A binder for this site on 5-formyltetrahydrofolate cyclo-ligase from Waddlia chondrophila faces a mixed chemical problem. It has to cover aromatic side chains on the target's loops while accommodating the basic residues among them and the acidic residues on the helices. The structures and outcomes described here are computed predictions, and none has been verified by measurement.

Target sequence: MKRALRDHWISIRSQIQKSRREEAQSKLFKELTQQTENFRSVLSFFSFRNEISMDEFNDYLAKNGKLCLPKIHEEHLDLYRVEEVDHQCVPNAWGIVEPDPALCEKIVEDEIFLAFIPGIAFDSQYHRLGYGKGFYDRLLARLNDSTLTYGIGFKEQYSQTLLPIEAHDISLNRLLLF

Starting antibody Fv: VH: EVQLEQSGAELMKPGASVKISCKATGYTFTKSRIEWIKQRPGHSLEWIGEIFGYFGLLYYNEKVKGKVTFTADASSNTAYMQLSSLTSEDSAVYYCARFDKSNYYWGQGTTLTVSS VL: DIELTQSPATLSVTPGDSVSLSCRASQSVRNRLHWYQQKSHESPRLLIKYASKLASGIPSRFSGSGSGTDFTLSINSVETEDFGVYFCQQEHSDLYTFGGGTKLDIK

Modelled complex:
Amino acid sequence: MKRALRDHWISIRSQIQKSRREEAQSKLFKELTQQTENFRSVLSFFSFRNEISMDEFNDYLAKNGKLCLPKIHEEHLDLYRVEEVDHQCVPNAWGIVEPDPALCEKIVEDEIFLAFIPGIAFDSQYHRLGYGKGFYDRLLARLNDSTLTYGIGFKEQYSQTLLPIEAHDISLNRLLLF
Amino acid sequence: EVQLEQSGAELMKPGASVKISCKATGYTFTKSRIEWIKQRPGHSLEWIGEIFGYFGLLYYNEKVKGKVTFTADASSNTAYMQLSSLTSEDSAVYYCARFDKSNYYWGQGTTLTVSS
Amino acid sequence: DIELTQSPATLSVTPGDSVSLSCRASQSVRNRLHWYQQKSHESPRLLIKYASKLASGIPSRFSGSGSGTDFTLSINSVETEDFGVYFCQQEHSDLYTFGGGTKLDIK
Repeated sequence: MKRALRDHWISIRSQIQKSRREEAQSKLFKELTQQTENFRSVLSFFSFRNEISMDEFNDYLAKNGKLCLPKIHEEHLDLYRVEEVDHQCVPNAWGIVEPDPALCEKIVEDEIFLAFIPGIAFDSQYHRLGYGKGFYDRLLARLNDSTLTYGIGFKEQYSQTLLPIEAHDISLNRLLLF
Repeated sequence: EVQLEQSGAELMKPGASVKISCKATGYTFTKSRIEWIKQRPGHSLEWIGEIFGYFGLLYYNEKVKGKVTFTADASSNTAYMQLSSLTSEDSAVYYCARFDKSNYYWGQGTTLTVSS
Repeated sequence: DIELTQSPATLSVTPGDSVSLSCRASQSVRNRLHWYQQKSHESPRLLIKYASKLASGIPSRFSGSGSGTDFTLSINSVETEDFGVYFCQQEHSDLYTFGGGTKLDIK
């Protein structure tokens, strides 16, 4: 049921053509640079597989001293300040690139006022379909109520049909789809 | 110590199907990624795809779409790659591999020969 | 697809020589470029990960450098066991690709 839905939306994302991805990435950089102008600490993410690339934007945030990235620790996401992505981030045991705790300052959720949240699909009520492990759902529950949470993805990841939700699911404040 | 042991060499006829196994010891593959790589004689290595066991996801090189199917058996800690509708272009050595931050582990390879 | 072009295709050297092997990517792969050695009838062996990090158990005569599109594998004082084919591989894109290889022949 949810697995079939995830497979469906992952397939849609994987079929987005290279030129369309490049167009979307360019628009993302321009928009997110504007959105983060007045924030000191911004939680971003490291793009996983066919997710919209955050690489150039993360470099921009790091250069300006604003970049925070998550690391998987057991069932949770720990947050780290990252000043230079290529030197301070390494793949974990699953091959997902994350901040290296030996090289990065760990930070608390209270320092985050703007967070960009990945997903497989999004809907009109700002719910997201994740990979089913609950990492971001648990992070969202820990963030301050005043923290702005923006879902980030391709326009093709927008579901015309409401996504299935559970009682614990937390809606986002906004979607920025490119 | 992580080890990947692959099934033995296969001699197959055109049109048949074959299933190559990759058994892991020293870790649980359902909590990691398993890569599949093809190497034809005199050619470089070609990535076929991966089983991303932790998330239950499969990714295929689009060039092998419809040719290859990945499956896994958690109870035996074994991953499988099935090739269908075999042709002589499928004759190659097939590797399974696991890449993690500190180590890159490769199986010993499985030679597939497709001949009439 | 990100194409990796290796040069030279074949290099013949005397043990004790120092050599450099080139890998050029068709677009930036940042530092996500790896080097492998493959001897006849064996599976590939990782030498260098992330452009410049020596893999566990690999002799220090091997080193890697470069970023973006241009990468180099260097072998300082080649030994007879270094005979084989050397491949570069990128994991920057969702479609992993390998170079065509450089065959190192020992004179």

Binder residues are marked heavy or light, and numbering is sequential along each chain. Each variant is made from the incumbent, the best design so far, and compared with it.

## Light N31D

Does light N31D disrupt the binder's association with the target? Yes, association is predicted to suffer.

In CDR-L1, light Asn31 rests against target Asp86 and hydrogen-bonds to its backbone. The variant has no reliable pose, but aspartate removes the amide donor and sets one carboxylate beside another, a likely source of repulsion. Asparagine stays.

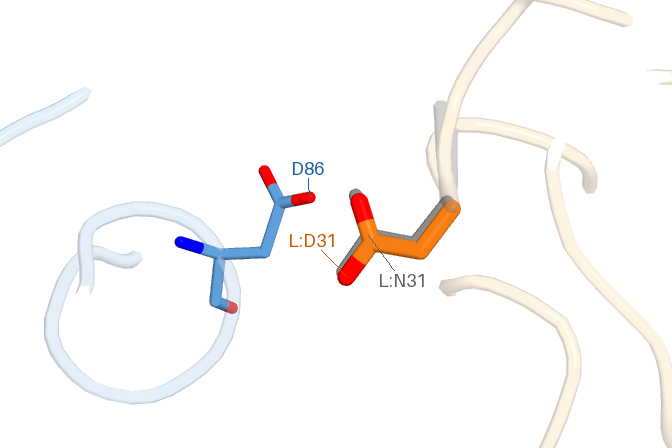
Light N31D is overlaid on the earlier design's pose, with the old side chain in gray, the new one in orange and target Asp86 in blue. Dashes in these pictures mark polar contacts in a single prediction; the text follows the consensus of the predictions, so the two can differ.

## Heavy K31R

Consider heavy K31R. Does it raise, lower or preserve binding? It lowers predicted binding.

Heavy Lys31, in CDR-H1, hydrogen-bonds to target Trp94 through its backbone. Arginine keeps both the backbone and the positive charge, yet the variant cannot be placed with confidence. The original contact does not explain the loss, and the starting design remains the incumbent.

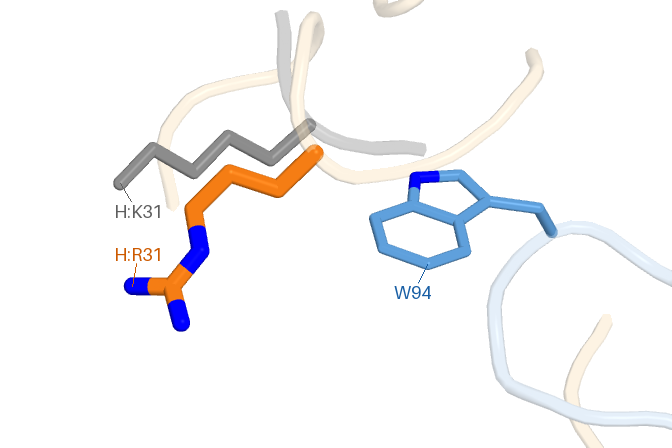
Heavy K31R is shown beside target Trp94.

## Heavy R33Y

Is the heavy R33Y variant expected to keep, gain or lose binding? It is expected to lose binding.

Heavy Arg33, in CDR-H1, lies near the like charge of target Arg49, but also leans on target Trp94 and hydrogen-bonds to the backbone of Gly95. Tyrosine would remove the repulsion, yet yields no dependable pose. Its rigid ring may fit poorly where a flexible chain lay, and it is not kept.

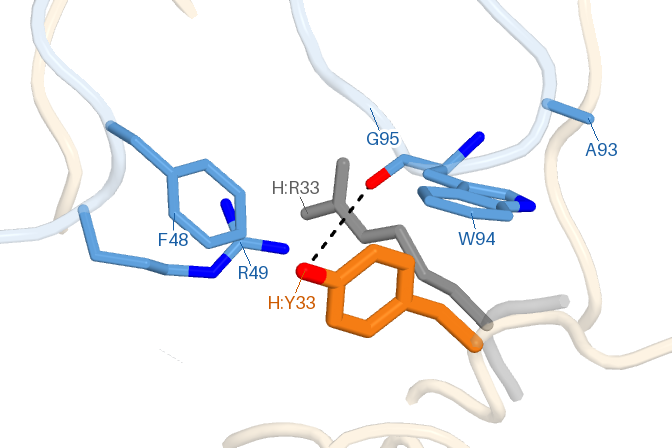
Heavy R33Y is shown with target Arg49, Trp94 and Gly95.

## Heavy K31E

Does heavy K31E make the binder stick better to the target? Yes, it improves predicted binding.

Heavy Glu31 makes the same backbone hydrogen bond to target Trp94 as lysine, while light Asp94 loses its salt bridge to target Arg49. These contacts do not account for the gain. Since arginine does worse here and glutamate better, longer-range attraction to the site's basic residues is one possibility. K31E is carried forward.

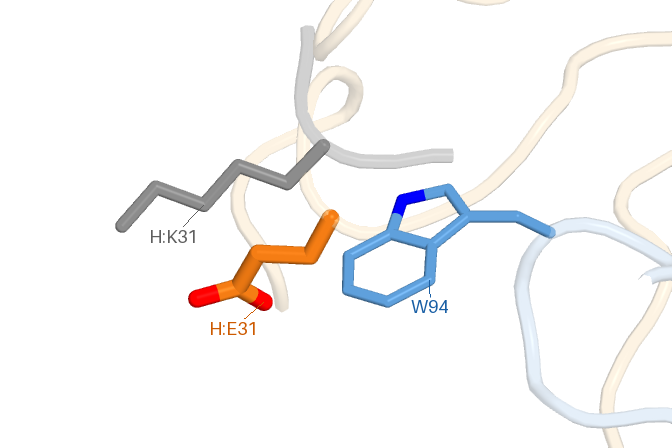
Heavy K31E is shown beside target Trp94.

## Heavy L57F

Does heavy L57F disrupt association with the target? Yes, the modelled association weakens.

In the starting complex, heavy Leu57 of CDR-H2 nestles against target Ile10 and Tyr131. Phenylalanine is also hydrophobic, but its larger, flat ring may not suit that space. With no trustworthy pose for the variant, this remains an inference. Leucine is retained.

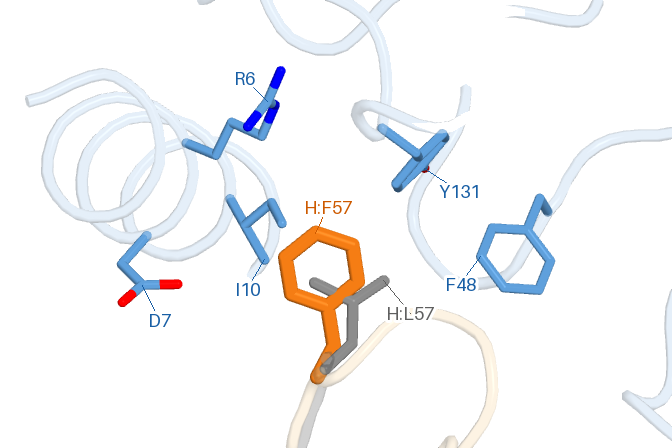
Heavy L57F is shown among target Ile10, Phe48 and Tyr131.

## Light D94N

Consider light D94N. Is binding raised, lowered or preserved? It is predicted to be lowered.

Light Asp94, in CDR-L3, lies against target Arg49 and Asn50. Its backbone hydrogen-bonds to the former, and its side chain to the backbone of the latter. Asparagine has nearly the same shape but leaves the pose uncertain. The negative charge may therefore matter near target Arg49, even though the incumbent lacks that salt bridge. Aspartate stays.

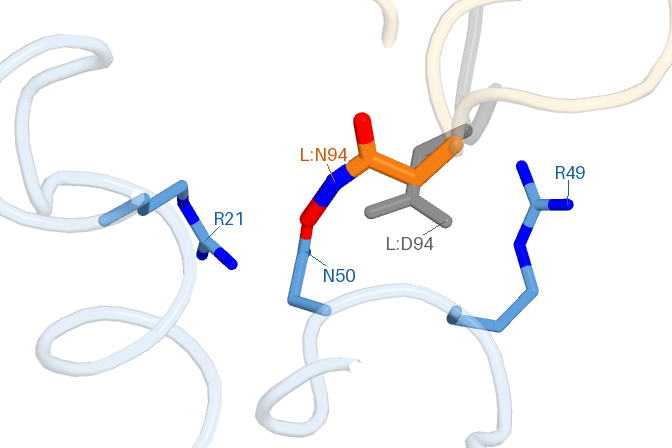
Light D94N is shown with target Arg21, Arg49 and Asn50.

## Heavy R33K/G56H

Should we expect heavy R33K/G56H to keep, gain or lose binding? A gain is predicted.

Heavy Lys33 keeps arginine's contact with target Trp94, avoids its close approach to target Arg49, and forms a backbone-to-backbone hydrogen bond with target Ala93. In CDR-H2, heavy His56 settles against target Arg3, which glycine only grazes. Elsewhere, light Asp94 adds a hydrogen bond to target Asn50, and heavy Glu31 loses its bond to target Trp94.

Reduced repulsion and fuller packing could both help, but their effects cannot be separated. Both substitutions enter the incumbent.

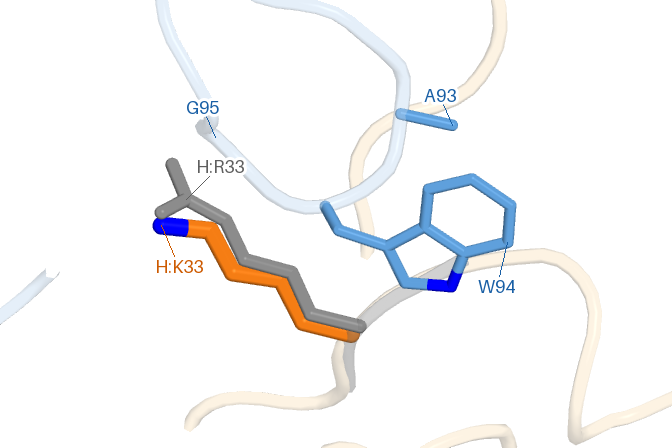
Heavy R33K is shown with target Ala93, Trp94 and Gly95.

## Heavy E31W/H56Q

Does heavy E31W/H56Q make the binder hold on better? No, it makes predicted binding far worse.

Heavy Glu31 now only brushes target Ala93 and Trp94, while heavy His56 rests on target Arg3. Tryptophan replaces a charge with a bulky ring, and glutamine removes the flat face that histidine offers. No convincing pose emerges, and either substitution or both could be responsible. Neither is kept.

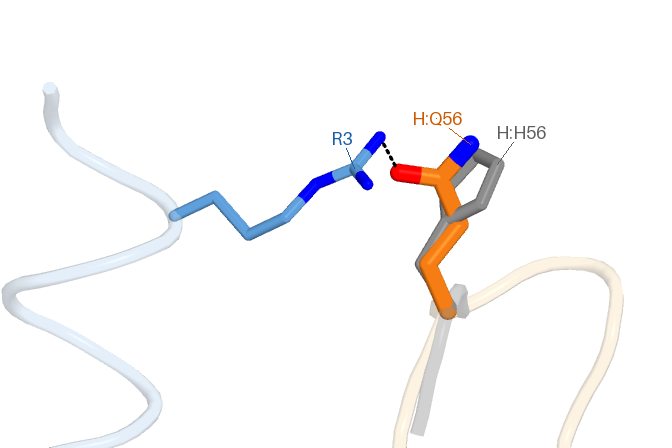
Heavy H56Q is shown beside target Arg3.

## Heavy Y54F

Does heavy Y54F disrupt association? No, predicted association is essentially unaffected.

Heavy Tyr54, in CDR-H2, presses against target Trp94 and Lys133, and its backbone hydrogen-bonds to that lysine. Phenylalanine preserves all this and also reaches target Phe135. The ring and backbone appear to do the work, with little help from the hydroxyl. The incumbent keeps tyrosine.

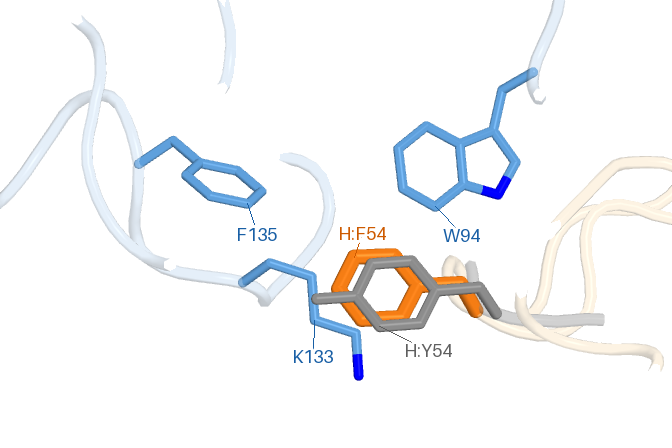
Heavy Y54F is shown with target Trp94, Lys133 and Phe135.

## Light R30Y

Consider light R30Y. Does it raise, lower or preserve binding? It lowers computed binding sharply.

Light Arg30, in CDR-L1, forms salt bridges with target Asp59 and Asp86 and lies against Asp55 in the same acidic cluster. The variant has no credible pose. Neutral tyrosine cannot pair with those charges, which probably explains the large loss. Arginine stays.

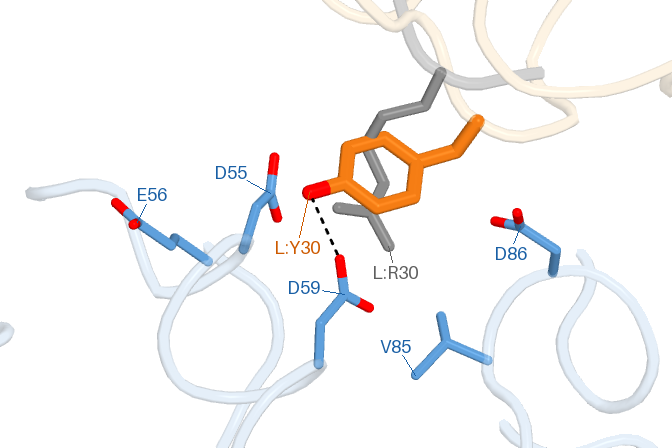
Light R30Y is shown among target Asp55, Asp59 and Asp86.

## Heavy E31Y/F99V

Is heavy E31Y/F99V likely to keep, gain or lose binding? It is predicted to lose binding.

Heavy Tyr31 gains packing and a backbone hydrogen bond with target Trp94, which glutamate hardly reaches. In CDR-H3, however, heavy Phe99 sits against target Ala93, whereas valine only skims that residue and its neighbour Asn92. Heavy Ser32 also loses its packing against target Ala93, and light Asp94 its bond to the backbone of target Asn50.

The smaller valine may leave a gap, though the pair does not isolate its effect. The incumbent stands.

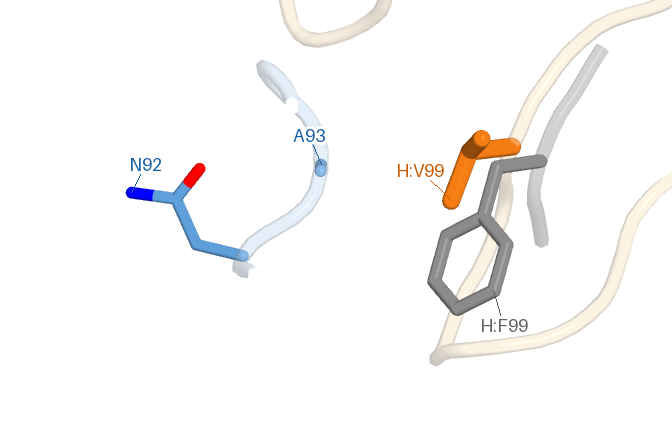
Heavy F99V is shown with target Asn92 and Ala93.

## Light Y50R

Does light Y50R help the binder stick to the target? Yes, modelled binding improves.

In CDR-L2, light Tyr50 contacts target Pro91, whereas arginine lies against the adjacent Val90. Heavy Tyr54 gains contact with target Phe135, and light Arg30 loses its packing against target Asp55. No new salt bridge appears, so the benefit may come from a small resettling of the interface. Y50R is carried forward.

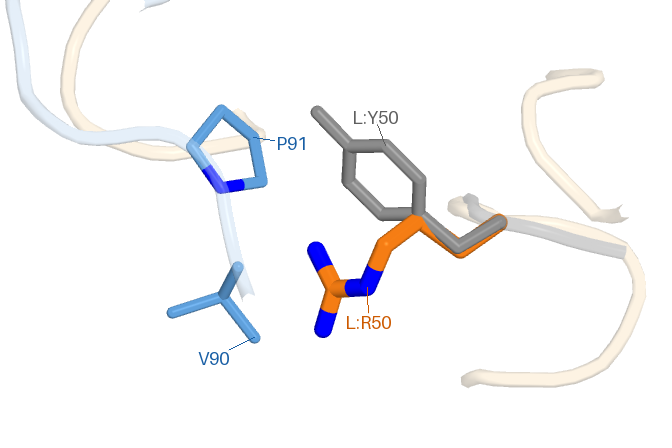
Light Y50R is shown with target Val90 and Pro91.

## Heavy F52I

Does heavy F52I disrupt the binder's association? No, association is predicted to strengthen.

Heavy Phe52, in CDR-H2, touches target Phe48, Arg49 and Trp94. Isoleucine keeps the aromatic partners and gives up the arginine, while heavy Phe55 gains packing against target Tyr131 and Phe135. A smaller hydrophobic side chain may let the loop seat more closely. F52I joins the incumbent.

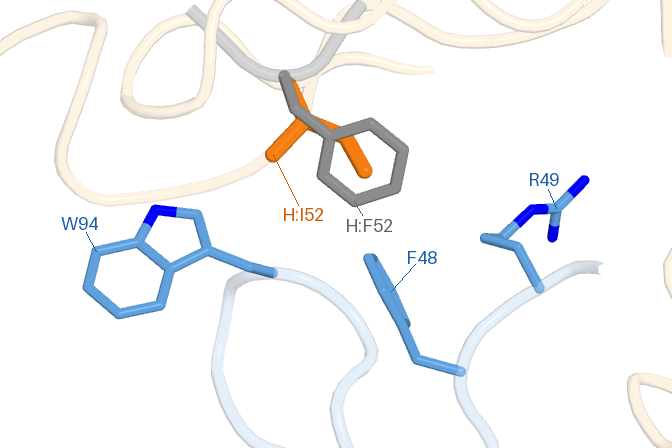
Heavy F52I is shown with target Phe48, Arg49 and Trp94.

## Heavy Y54F in a new background

Consider heavy Y54F again, now alongside light Arg50 and heavy Ile52. Does it raise, lower or preserve binding? It roughly preserves predicted binding.

Either residue contacts target Trp94, Lys133 and Phe135 and makes the backbone hydrogen bond to that lysine. The hydroxyl again seems dispensable, but removing it brings no clear advantage, so tyrosine stays.

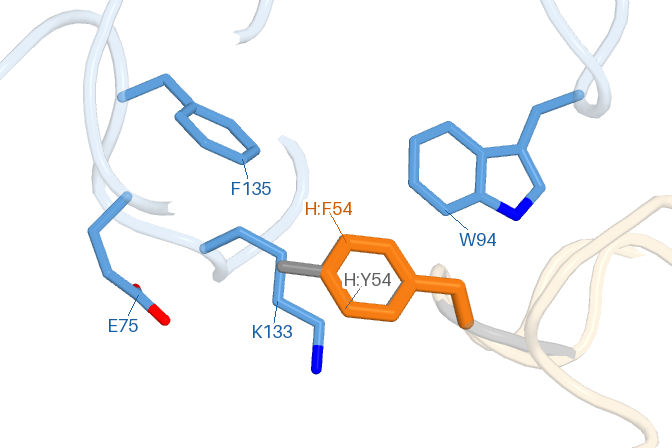
Heavy Y54F is shown with target Glu75, Trp94, Lys133 and Phe135.

## What this target wants

The best design combines heavy K31E/R33K/F52I/G56H with light Y50R. It is predicted to bind far better than the starting antibody, and its interface is modelled with confidence.

Final sequence: VH: EVQLEQSGAELMKPGASVKISCKATGYTFTESKIEWIKQRPGHSLEWIGEIIGYFHLLYYNEKVKGKVTFTADASSNTAYMQLSSLTSEDSAVYYCARFDKSNYYWGQGTTLTVSS VL: DIELTQSPATLSVTPGDSVSLSCRASQSVRNRLHWYQQKSHESPRLLIKRASKLASGIPSRFSGSGSGTDFTLSINSVETEDFGVYFCQQEHSDLYTFGGGTKLDIK

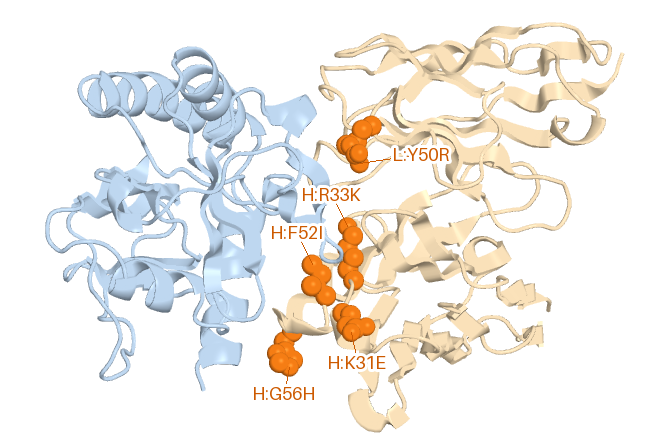
The whole final complex shows the target in pale blue, the binder in pale orange and the side chains that differ from the start as orange spheres.

The predictions favor a hydrophobic CDR-H2 covering target Phe48, Trp94, Tyr131 and Phe135. This means aliphatic side chains at heavy 52 and 57, with rings at heavy 54 and 55. Tyrosine and phenylalanine serve about equally at heavy 54. Heavy Lys33 and His56 are favored as a pair, and heavy Phe99 covers target Pro91 through Ala93.

Around this core, they favor complementary charges: light Arg30 facing target Asp59 and Asp86, and heavy Glu50 and light Asp94 near target Arg49. Glutamate at heavy 31 and arginine at light 50 are also preferred, although neither forms a salt bridge.

The predictions argue against an acid at light 31, a basic residue at heavy 31, loss of charge at light 30 or 94, and aromatic bulk at heavy 33, 52 or 57.